# Nanobody substitutions at the interface with a DUF6881 protein

The target is a DUF6881 domain-containing protein from Burkholderiaceae, and the sequence here may be one domain of it. Its binding site consists mostly of loops, along with strand residues and part of a helix.

Target sequence: MIYVCVRWIHAIPSEPVFIYSEIDPDNFELRKVEVCADGRMGLSDGANSDGETMLSTEPLPSLQEIATDPQFVPVEITQEEFEMMWPAALLMRRA

Starting nanobody (VHH): QVQLQESGGGLVQPGGSLRLSCAASGFTFSDYDMSWVRQAPGEGREWVSYISSDGSTTYYADSVKGRFTIARDNVKNTLYLLMDSLKSDDTAVYYCARHPGGSPIAWLLLVFFVWGQGTQVTVSS

Co-folded model of the target and the binder:
């Protein structure tokens, strides 16, 4: 399992600016948390979704490949860092 | 101001066909990869199909392969979804989505913008 955070650089407040992903050994995304500049959060685990957040349908590229696009700034994170975001997204979704 | 306006939905019987349109304005349409996404009542969004900015590359969700065709007209700034052999499971509101420009990385991360109200497709006997 690999955990990553991708900062997505853009000027639209209602769209995600941080994307947290749990990635399996075959590079498929298993869980995703999206954080918008206006404080909205979204999540998906494939079976459950907030209605807007969707898992990637293709194997995710490596962090090095993601970084070739300057609008994205990827960093590897710990499982603990990801697990801090998941319960927060569940609470914000309910509102 | 960026606008995406979906149209062409309606009520159709199983096995029927529809053509959805998405009129784009407020940006250079030919610079952007596009997708169709759909949302059925009580369900999360489902990605349906993708087309590259020049139209050379397309992808489809397994649930629609062989039945749906995505196309674009970069002169008319319009995205299309040709739907054949419609099933009840295809009932949803369909939205066109713009991926951020510049690379295929946005598509691989499945990040995009939705600005329109969507168009309702209802497949029932």
């Amino acid at each position: 399992m690999i955990y990553v955070c991708v900062r997505w650089i853009h000027a639209i407040p209602s769209e995600p600016v941080f994307i947290y992903s749990e990635i399996d050994p075959d590079n498929f995304e298993l869980r995703k948390v999206e954080v918008c500049a206006d404080g909205r959060m979204g999540l998906s685990d494939g079976a459950n979704s907030d209605g807007e957040t969707m898992l990637s349908t293709e194997p995710l590229p490596s962090l090095q490949e993601i970084a070739t696009d300057p609008q994205f700034v990827p960093v590897e994170i710990t499982q603990e860092e990801f697990e801090m975001m998941w319960p927060a997204a569940l609470l914000m979704r309910r509102a | 101001q960026v606008q995406l306006q979906e149209s062409g939905g309606g009520l159709v019987q199983p096995g029927g066909s529809l053509r959805l349109s998405c009129a784009a304005s407020g940006f250079t349409f030919s610079d952007y990869d596009m997708s169709w996404v759909r949302q059925a009542p009580g369900e999360g969004r489902e990605w349906v199909s993708y087309i590259s900015s020049d139209g050379s590359t397309t992808y489809y969700a397994d649930s629609v392969k062989g039945r749906f065709t995505i196309a674009r007209d970069n002169v008319k700034n319009t995205l299309y979804l040709l739907m054949d052999s419609l099933k009840s499971d295809d009932t949803a509101v369909y939205y066109c989505a713009r991926h951020p420009g510049g690379s295929p990385i946005a598509w691989l991360l499945l990040v995009f913008f939705v600005w329109g109200q969507g168009t309702q497709v209802t497949v029932s006997s």

Numbering runs sequentially along each chain and follows no antibody scheme. Every structure and outcome here comes from computation rather than experiment.

The target offers aromatic Trp8 and Phe72, nonpolar Met54, Pro61 and Ile66, and acidic Glu15, Glu58 and Asp69. The nanobody meets them mainly through its CDR3 loop, where all the substitutions lie.

## Isoleucine in place of Leu108

With isoleucine in place of Leu108, the mutant scores far below the starting design. Leucine rests against target Pro61 while its backbone hydrogen-bonds to Ser56. The mutant cannot be placed reliably on the target. Isoleucine branches closer to the backbone, which may be awkward in this version of the loop.

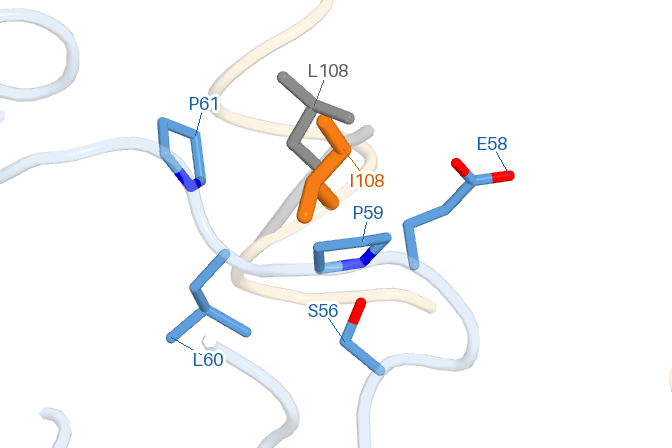
Isoleucine (orange) in place of binder Leu108 (gray), with target residues in blue, including Ser56, Glu58 and Pro61. Each close-up shows one of several predicted models, with close polar atoms joined by dashes; a bond that most other predictions lack is treated as absent in the text.

## Isoleucine in place of Pro100

Isoleucine in place of Pro100 is predicted to be deleterious relative to the start. Proline sits against target Trp8 and Gln71, and no dependable binding mode emerges for the mutant. The ring may help shape the base of CDR3.

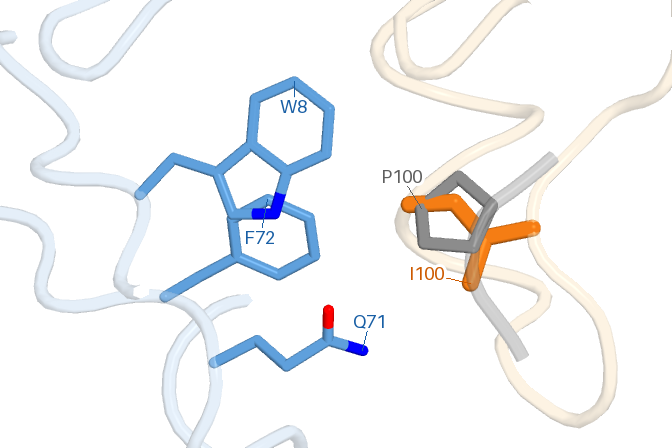
Isoleucine in place of binder Pro100, with target Trp8, Gln71 and Phe72.

## Arginine in place of Trp107, isoleucine in place of Leu108

Arginine in place of Trp107, together with isoleucine in place of Leu108, scores above the start and becomes the best design so far. Where tryptophan only lay against target Glu58, arginine forms a salt bridge. Ile108 keeps the backbone bond to target Ser56 and touches Glu58 as well as Pro61. In the framework, Val37 reaches target Met54 and Trp115 hydrogen-bonds to target Glu15, while binder Trp47, Ala106 and Leu109 give up some packing.

Since Ile108 alone is deleterious, arginine makes the difference in this pair, probably by matching the target's negative charge.

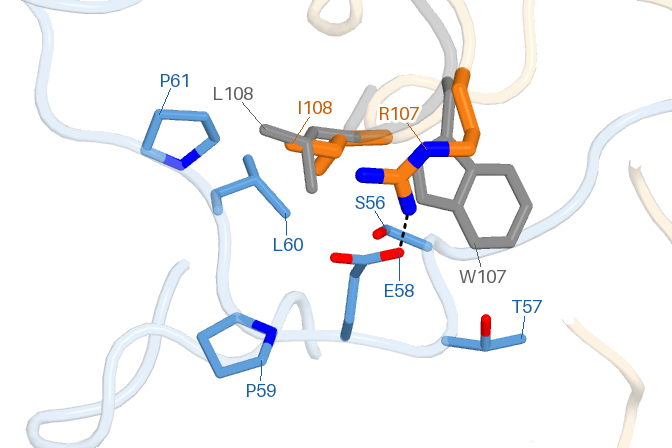
Arginine and isoleucine in place of binder Trp107 and Leu108, with target Ser56 through Pro61.

## Phenylalanine in place of Pro100, threonine in place of Gly101

The mutant with phenylalanine in place of Pro100 and threonine in place of Gly101 scores far below the best design so far. Proline contacts target Trp8 and Gln71, and glycine's backbone bonds to that glutamine. The mutant's placement is uncertain, and the effects of the two substitutions cannot be separated.

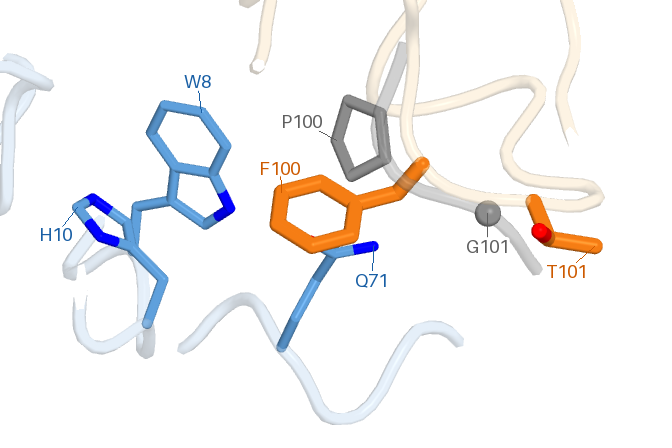
Phenylalanine and threonine in place of binder Pro100 and Gly101, with target Trp8, His10 and Gln71.

## Glycine in place of Val111

Glycine in place of Val111 is predicted to be strongly deleterious. Valine lies against the rings of target Trp8 and Phe72, and the mutant yields no convincing complex. Removing the side chain probably leaves a hydrophobic gap and loosens the loop.

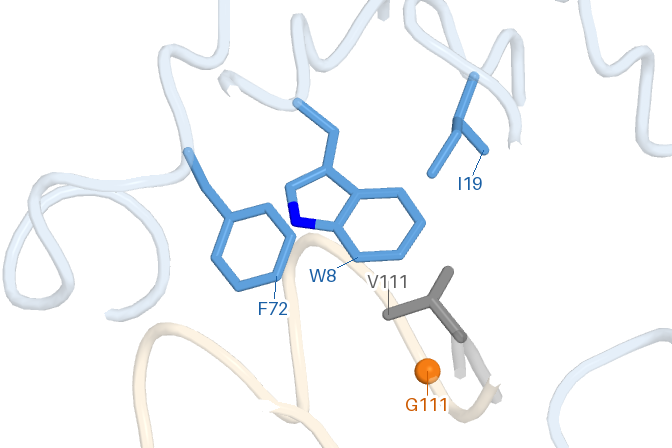
Glycine in place of binder Val111, overlaid on the earlier design's pose, with target Trp8, Ile19 and Phe72.

## Proline in place of Arg107, arginine in place of Ile108

Combining proline in place of Arg107 with arginine in place of Ile108 gives a mutant that scores far below the best design so far. It has no reliable pose. Proline cannot form the salt bridge to target Glu58, and arginine puts a charge where isoleucine meets target Pro61. Either change could be responsible.

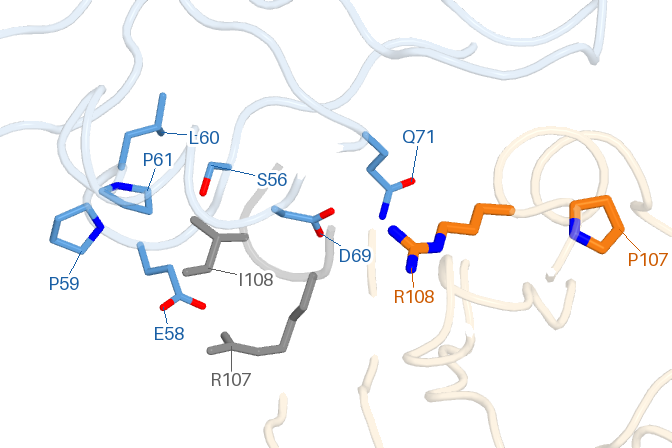
Proline and arginine in place of binder Arg107 and Ile108, overlaid on the earlier pose, with target Ser56, Glu58 and Pro61.

## Lysine in place of Phe112

For lysine in place of Phe112, the predicted effect is strongly deleterious. Phenylalanine only grazes target Trp8, Glu15 and Met54 in the best design so far, yet the mutant cannot be positioned with confidence. Such light contacts do not explain so large a loss.

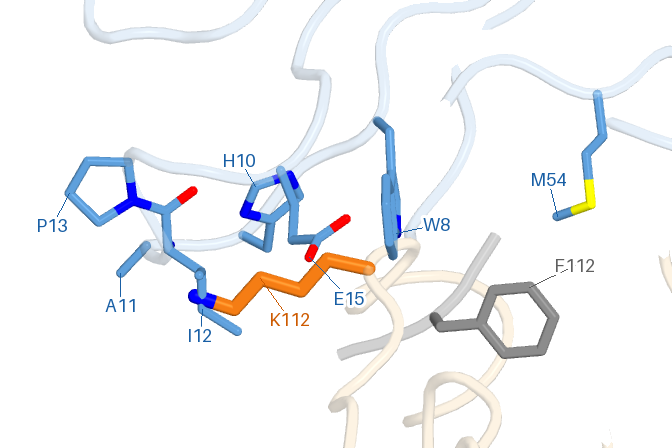
Lysine in place of binder Phe112, overlaid on the earlier pose, with target Trp8, Glu15 and Met54.

## Aspartate in place of Phe113

Aspartate in place of Phe113 is predicted to be beneficial and is carried forward with Arg107 and Ile108. Phenylalanine touches target Trp8, His10 and Ile12, whereas aspartate retains only Trp8. Elsewhere, binder Ala106 regains target Phe72 and binder Leu110 regains target Ser56. The smaller residue may let the rest of the loop settle more closely.

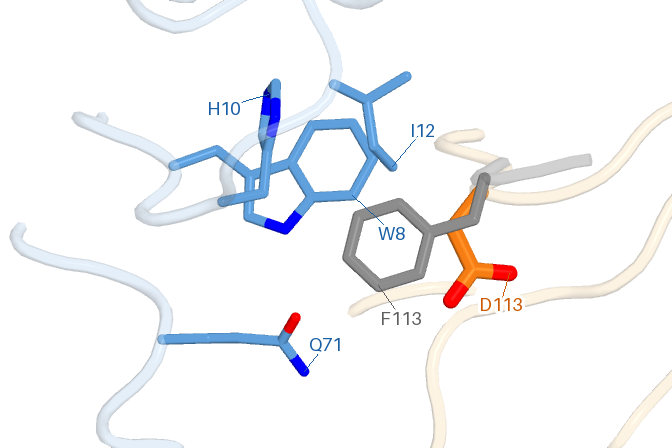
Aspartate in place of binder Phe113, with target Trp8, His10, Ile12 and Gln71.

## Serine in place of Ile108, isoleucine in place of Leu109

With serine in place of Ile108 and isoleucine in place of Leu109, the nanobody scores far below the best design so far. The original pair bonds through its backbone to target Ser56 and Lys32 and covers Glu58, Pro61 and Phe72. No trustworthy complex is predicted for the mutant. Lost nonpolar bulk, new branching near the backbone, or both may upset this segment.

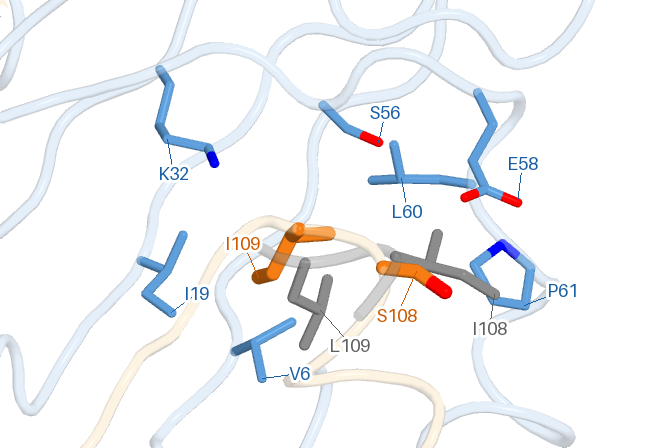
Serine and isoleucine in place of binder Ile108 and Leu109, overlaid on the earlier pose, with target Lys32, Ser56 and Pro61.

## Asparagine in place of Phe112

Asparagine in place of Phe112 scores below the best design so far. It still brushes target Trp8 and Glu15 but no longer reaches Met54, which binder Leu110 now contacts. As lysine is also deleterious here, the phenyl ring may support the loop's shape in a way these polar side chains cannot.

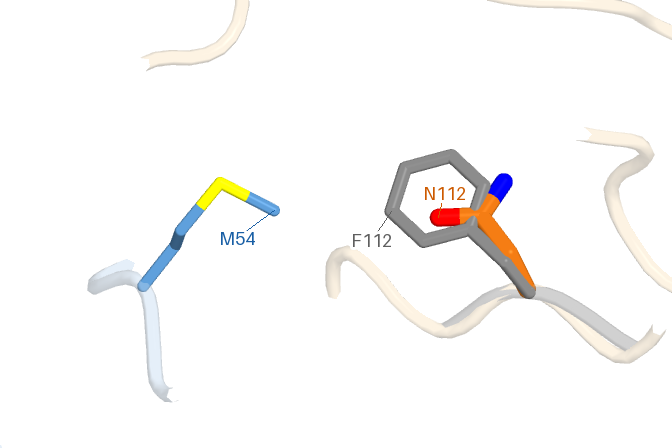
Asparagine in place of binder Phe112, with target Met54.

## Aspartate in place of Leu110

Aspartate in place of Leu110 is predicted to be highly deleterious. Leucine presses against target Ser56, while aspartate only skims Lys32, Met54, Leu55 and Ser56, forming no salt bridge with the lysine. The likely cost is lost packing plus a partly buried charge. A new contact between binder Ile108 and target Leu60 does not compensate.

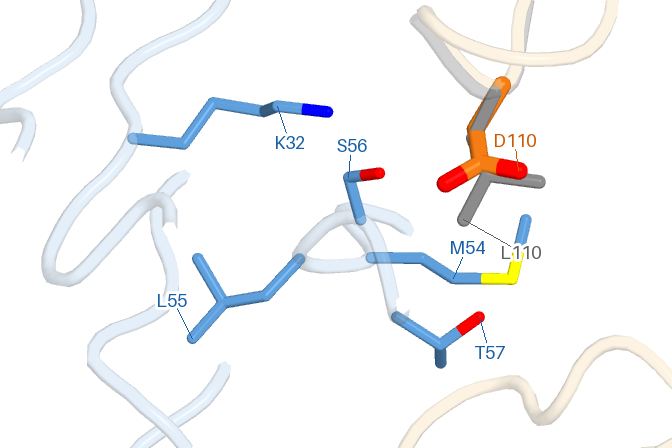
Aspartate in place of binder Leu110, with target Lys32 and Met54 through Thr57.

## Valine in place of Ile105

Valine in place of Ile105 is predicted to be neutral, so isoleucine stays. The shorter side chain loses target Asp69 but keeps Ile66 and Phe72, suggesting that the hydrophobic contacts matter more here.

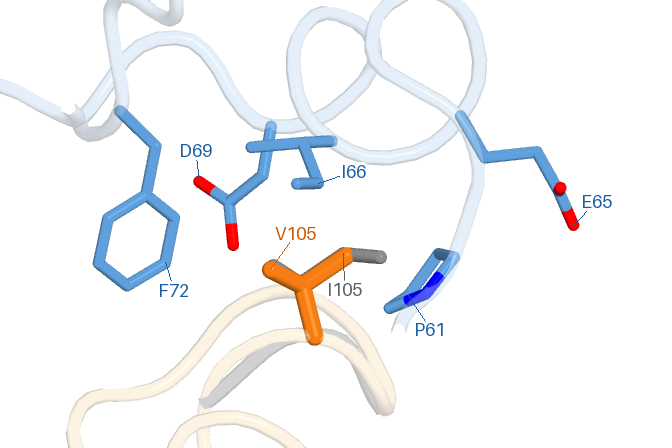
Valine in place of binder Ile105, with target Ile66, Asp69 and Phe72.

## Alanine in place of Pro100, leucine in place of Val111

A mutant carrying alanine in place of Pro100 and leucine in place of Val111 scores below the best design so far. Alanine keeps target Trp8 but loses Gln71, and leucine meets target Trp8 and Phe72 just as valine does. Greater loop flexibility or crowding by leucine could account for the drop.

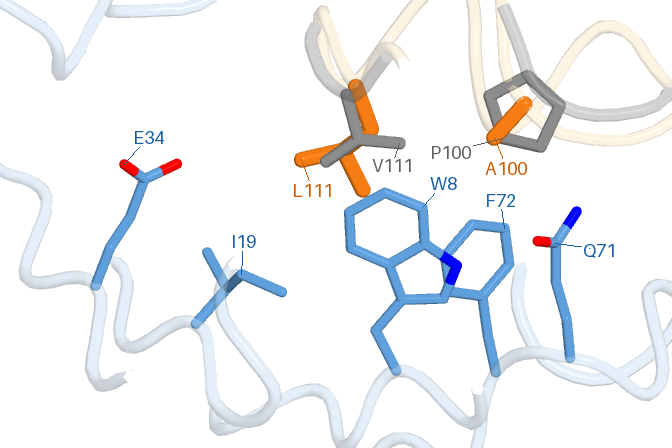
Alanine and leucine in place of binder Pro100 and Val111, with target Trp8, Gln71 and Phe72.

## Tryptophan in place of Ile108

The prediction for tryptophan in place of Ile108 is deleterious. The backbone bond to target Ser56 and the contact with Pro61 survive, but this position no longer touches Glu58. Binder Gly101 and Ala106 lose their links to target Gln71 and Phe72, although binder Leu110 gains target Met54. The bulky ring may shift the loop.

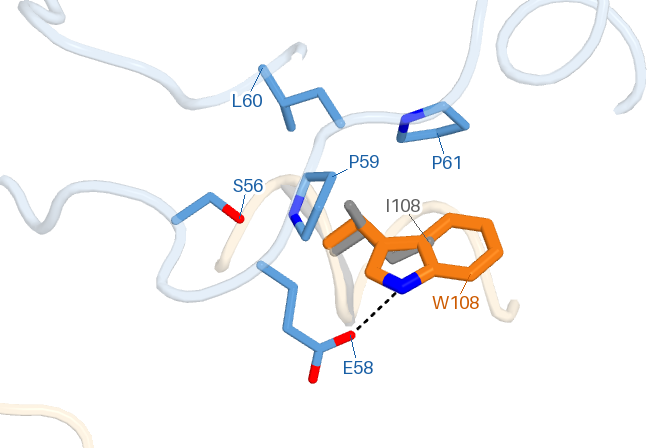
Tryptophan in place of binder Ile108, with target Ser56, Glu58 and Pro61.

## Tyrosine in place of Ile105

Tyrosine in place of Ile105 scores about level with the best design so far and is not retained. It keeps target Ile66 and trades Asp69 and Phe72 for Pro61 and Glu65. Binder Ile108, Leu109 and Leu110 gain nonpolar contacts while binder Ala106 loses target Phe72, so the changes may cancel out.

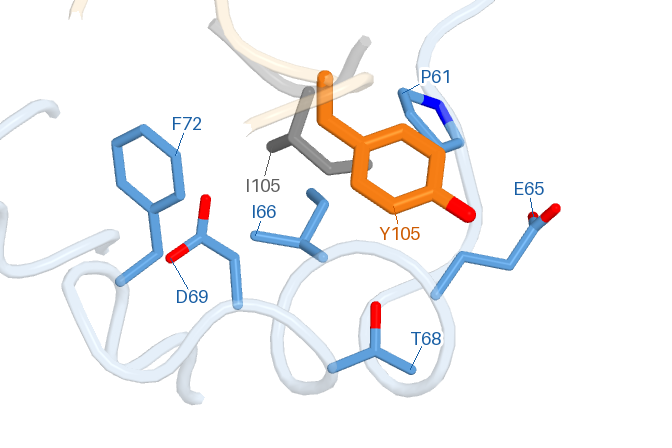
Tyrosine in place of binder Ile105, with target Pro61, Glu65, Ile66 and Phe72.

## Tyrosine in place of Gly101

Tyrosine in place of Gly101 is predicted to be beneficial and is kept. The backbone bond to target Gln71 persists, and the ring adds no target contact. Binder Ile108 and Leu110 gain target Leu60 and Met54, respectively, while some packing against target Asp69 and Gln71 disappears. The benefit may arise indirectly from loop shape, but the contacts leave the cause open.

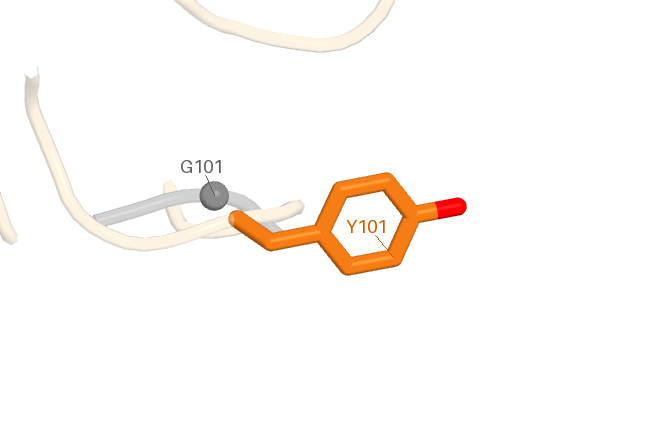
Tyrosine in place of binder Gly101, with no target residue near enough to draw.

## The final design and what the target wants

The best design overall carries Tyr101, Arg107, Ile108 and Asp113. It scores far above the start, and its interface is predicted with confidence.

Final sequence: QVQLQESGGGLVQPGGSLRLSCAASGFTFSDYDMSWVRQAPGEGREWVSYISSDGSTTYYADSVKGRFTIARDNVKNTLYLLMDSLKSDDTAVYYCARHPYGSPIARILLVFDVWGQGTQVTVSS

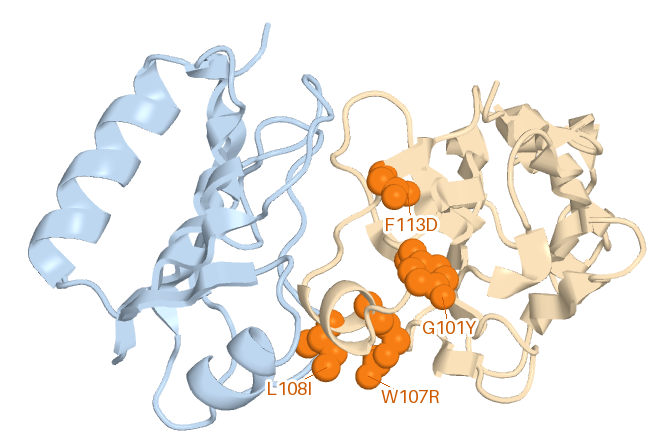
The final complex, with the target pale blue, the binder pale orange and the side chains that differ from the start as orange spheres.

The predictions favor a largely hydrophobic CDR3 surface. Binder Pro100 and Val111 cover target Trp8, while binder Ile105, Leu109 and Val111 gather around target Phe72. Binder Ile108 lies on target Leu60 and Pro61, and binder Leu110 joins framework Val37 and Arg45 at target Met54.

Polar interactions frame this packing. The backbone at binder positions 101, 108 and 109 bonds to target Gln71, Ser56 and Lys32, respectively, and binder Ser103 and Trp115 bond to target Asp69 and Glu15. Alongside Ile108, the predictions favor arginine at binder position 107, opposite target Glu58. They also prefer tyrosine to glycine at 101 and aspartate to phenylalanine at 113, while 105 accepts isoleucine, valine or tyrosine.

The binder changes they disfavor are replacing Pro100, removing the side chain of Val111, enlarging Ile108 to tryptophan, putting an acidic residue at 110, and making Phe112 polar or charged, however little it touches the target.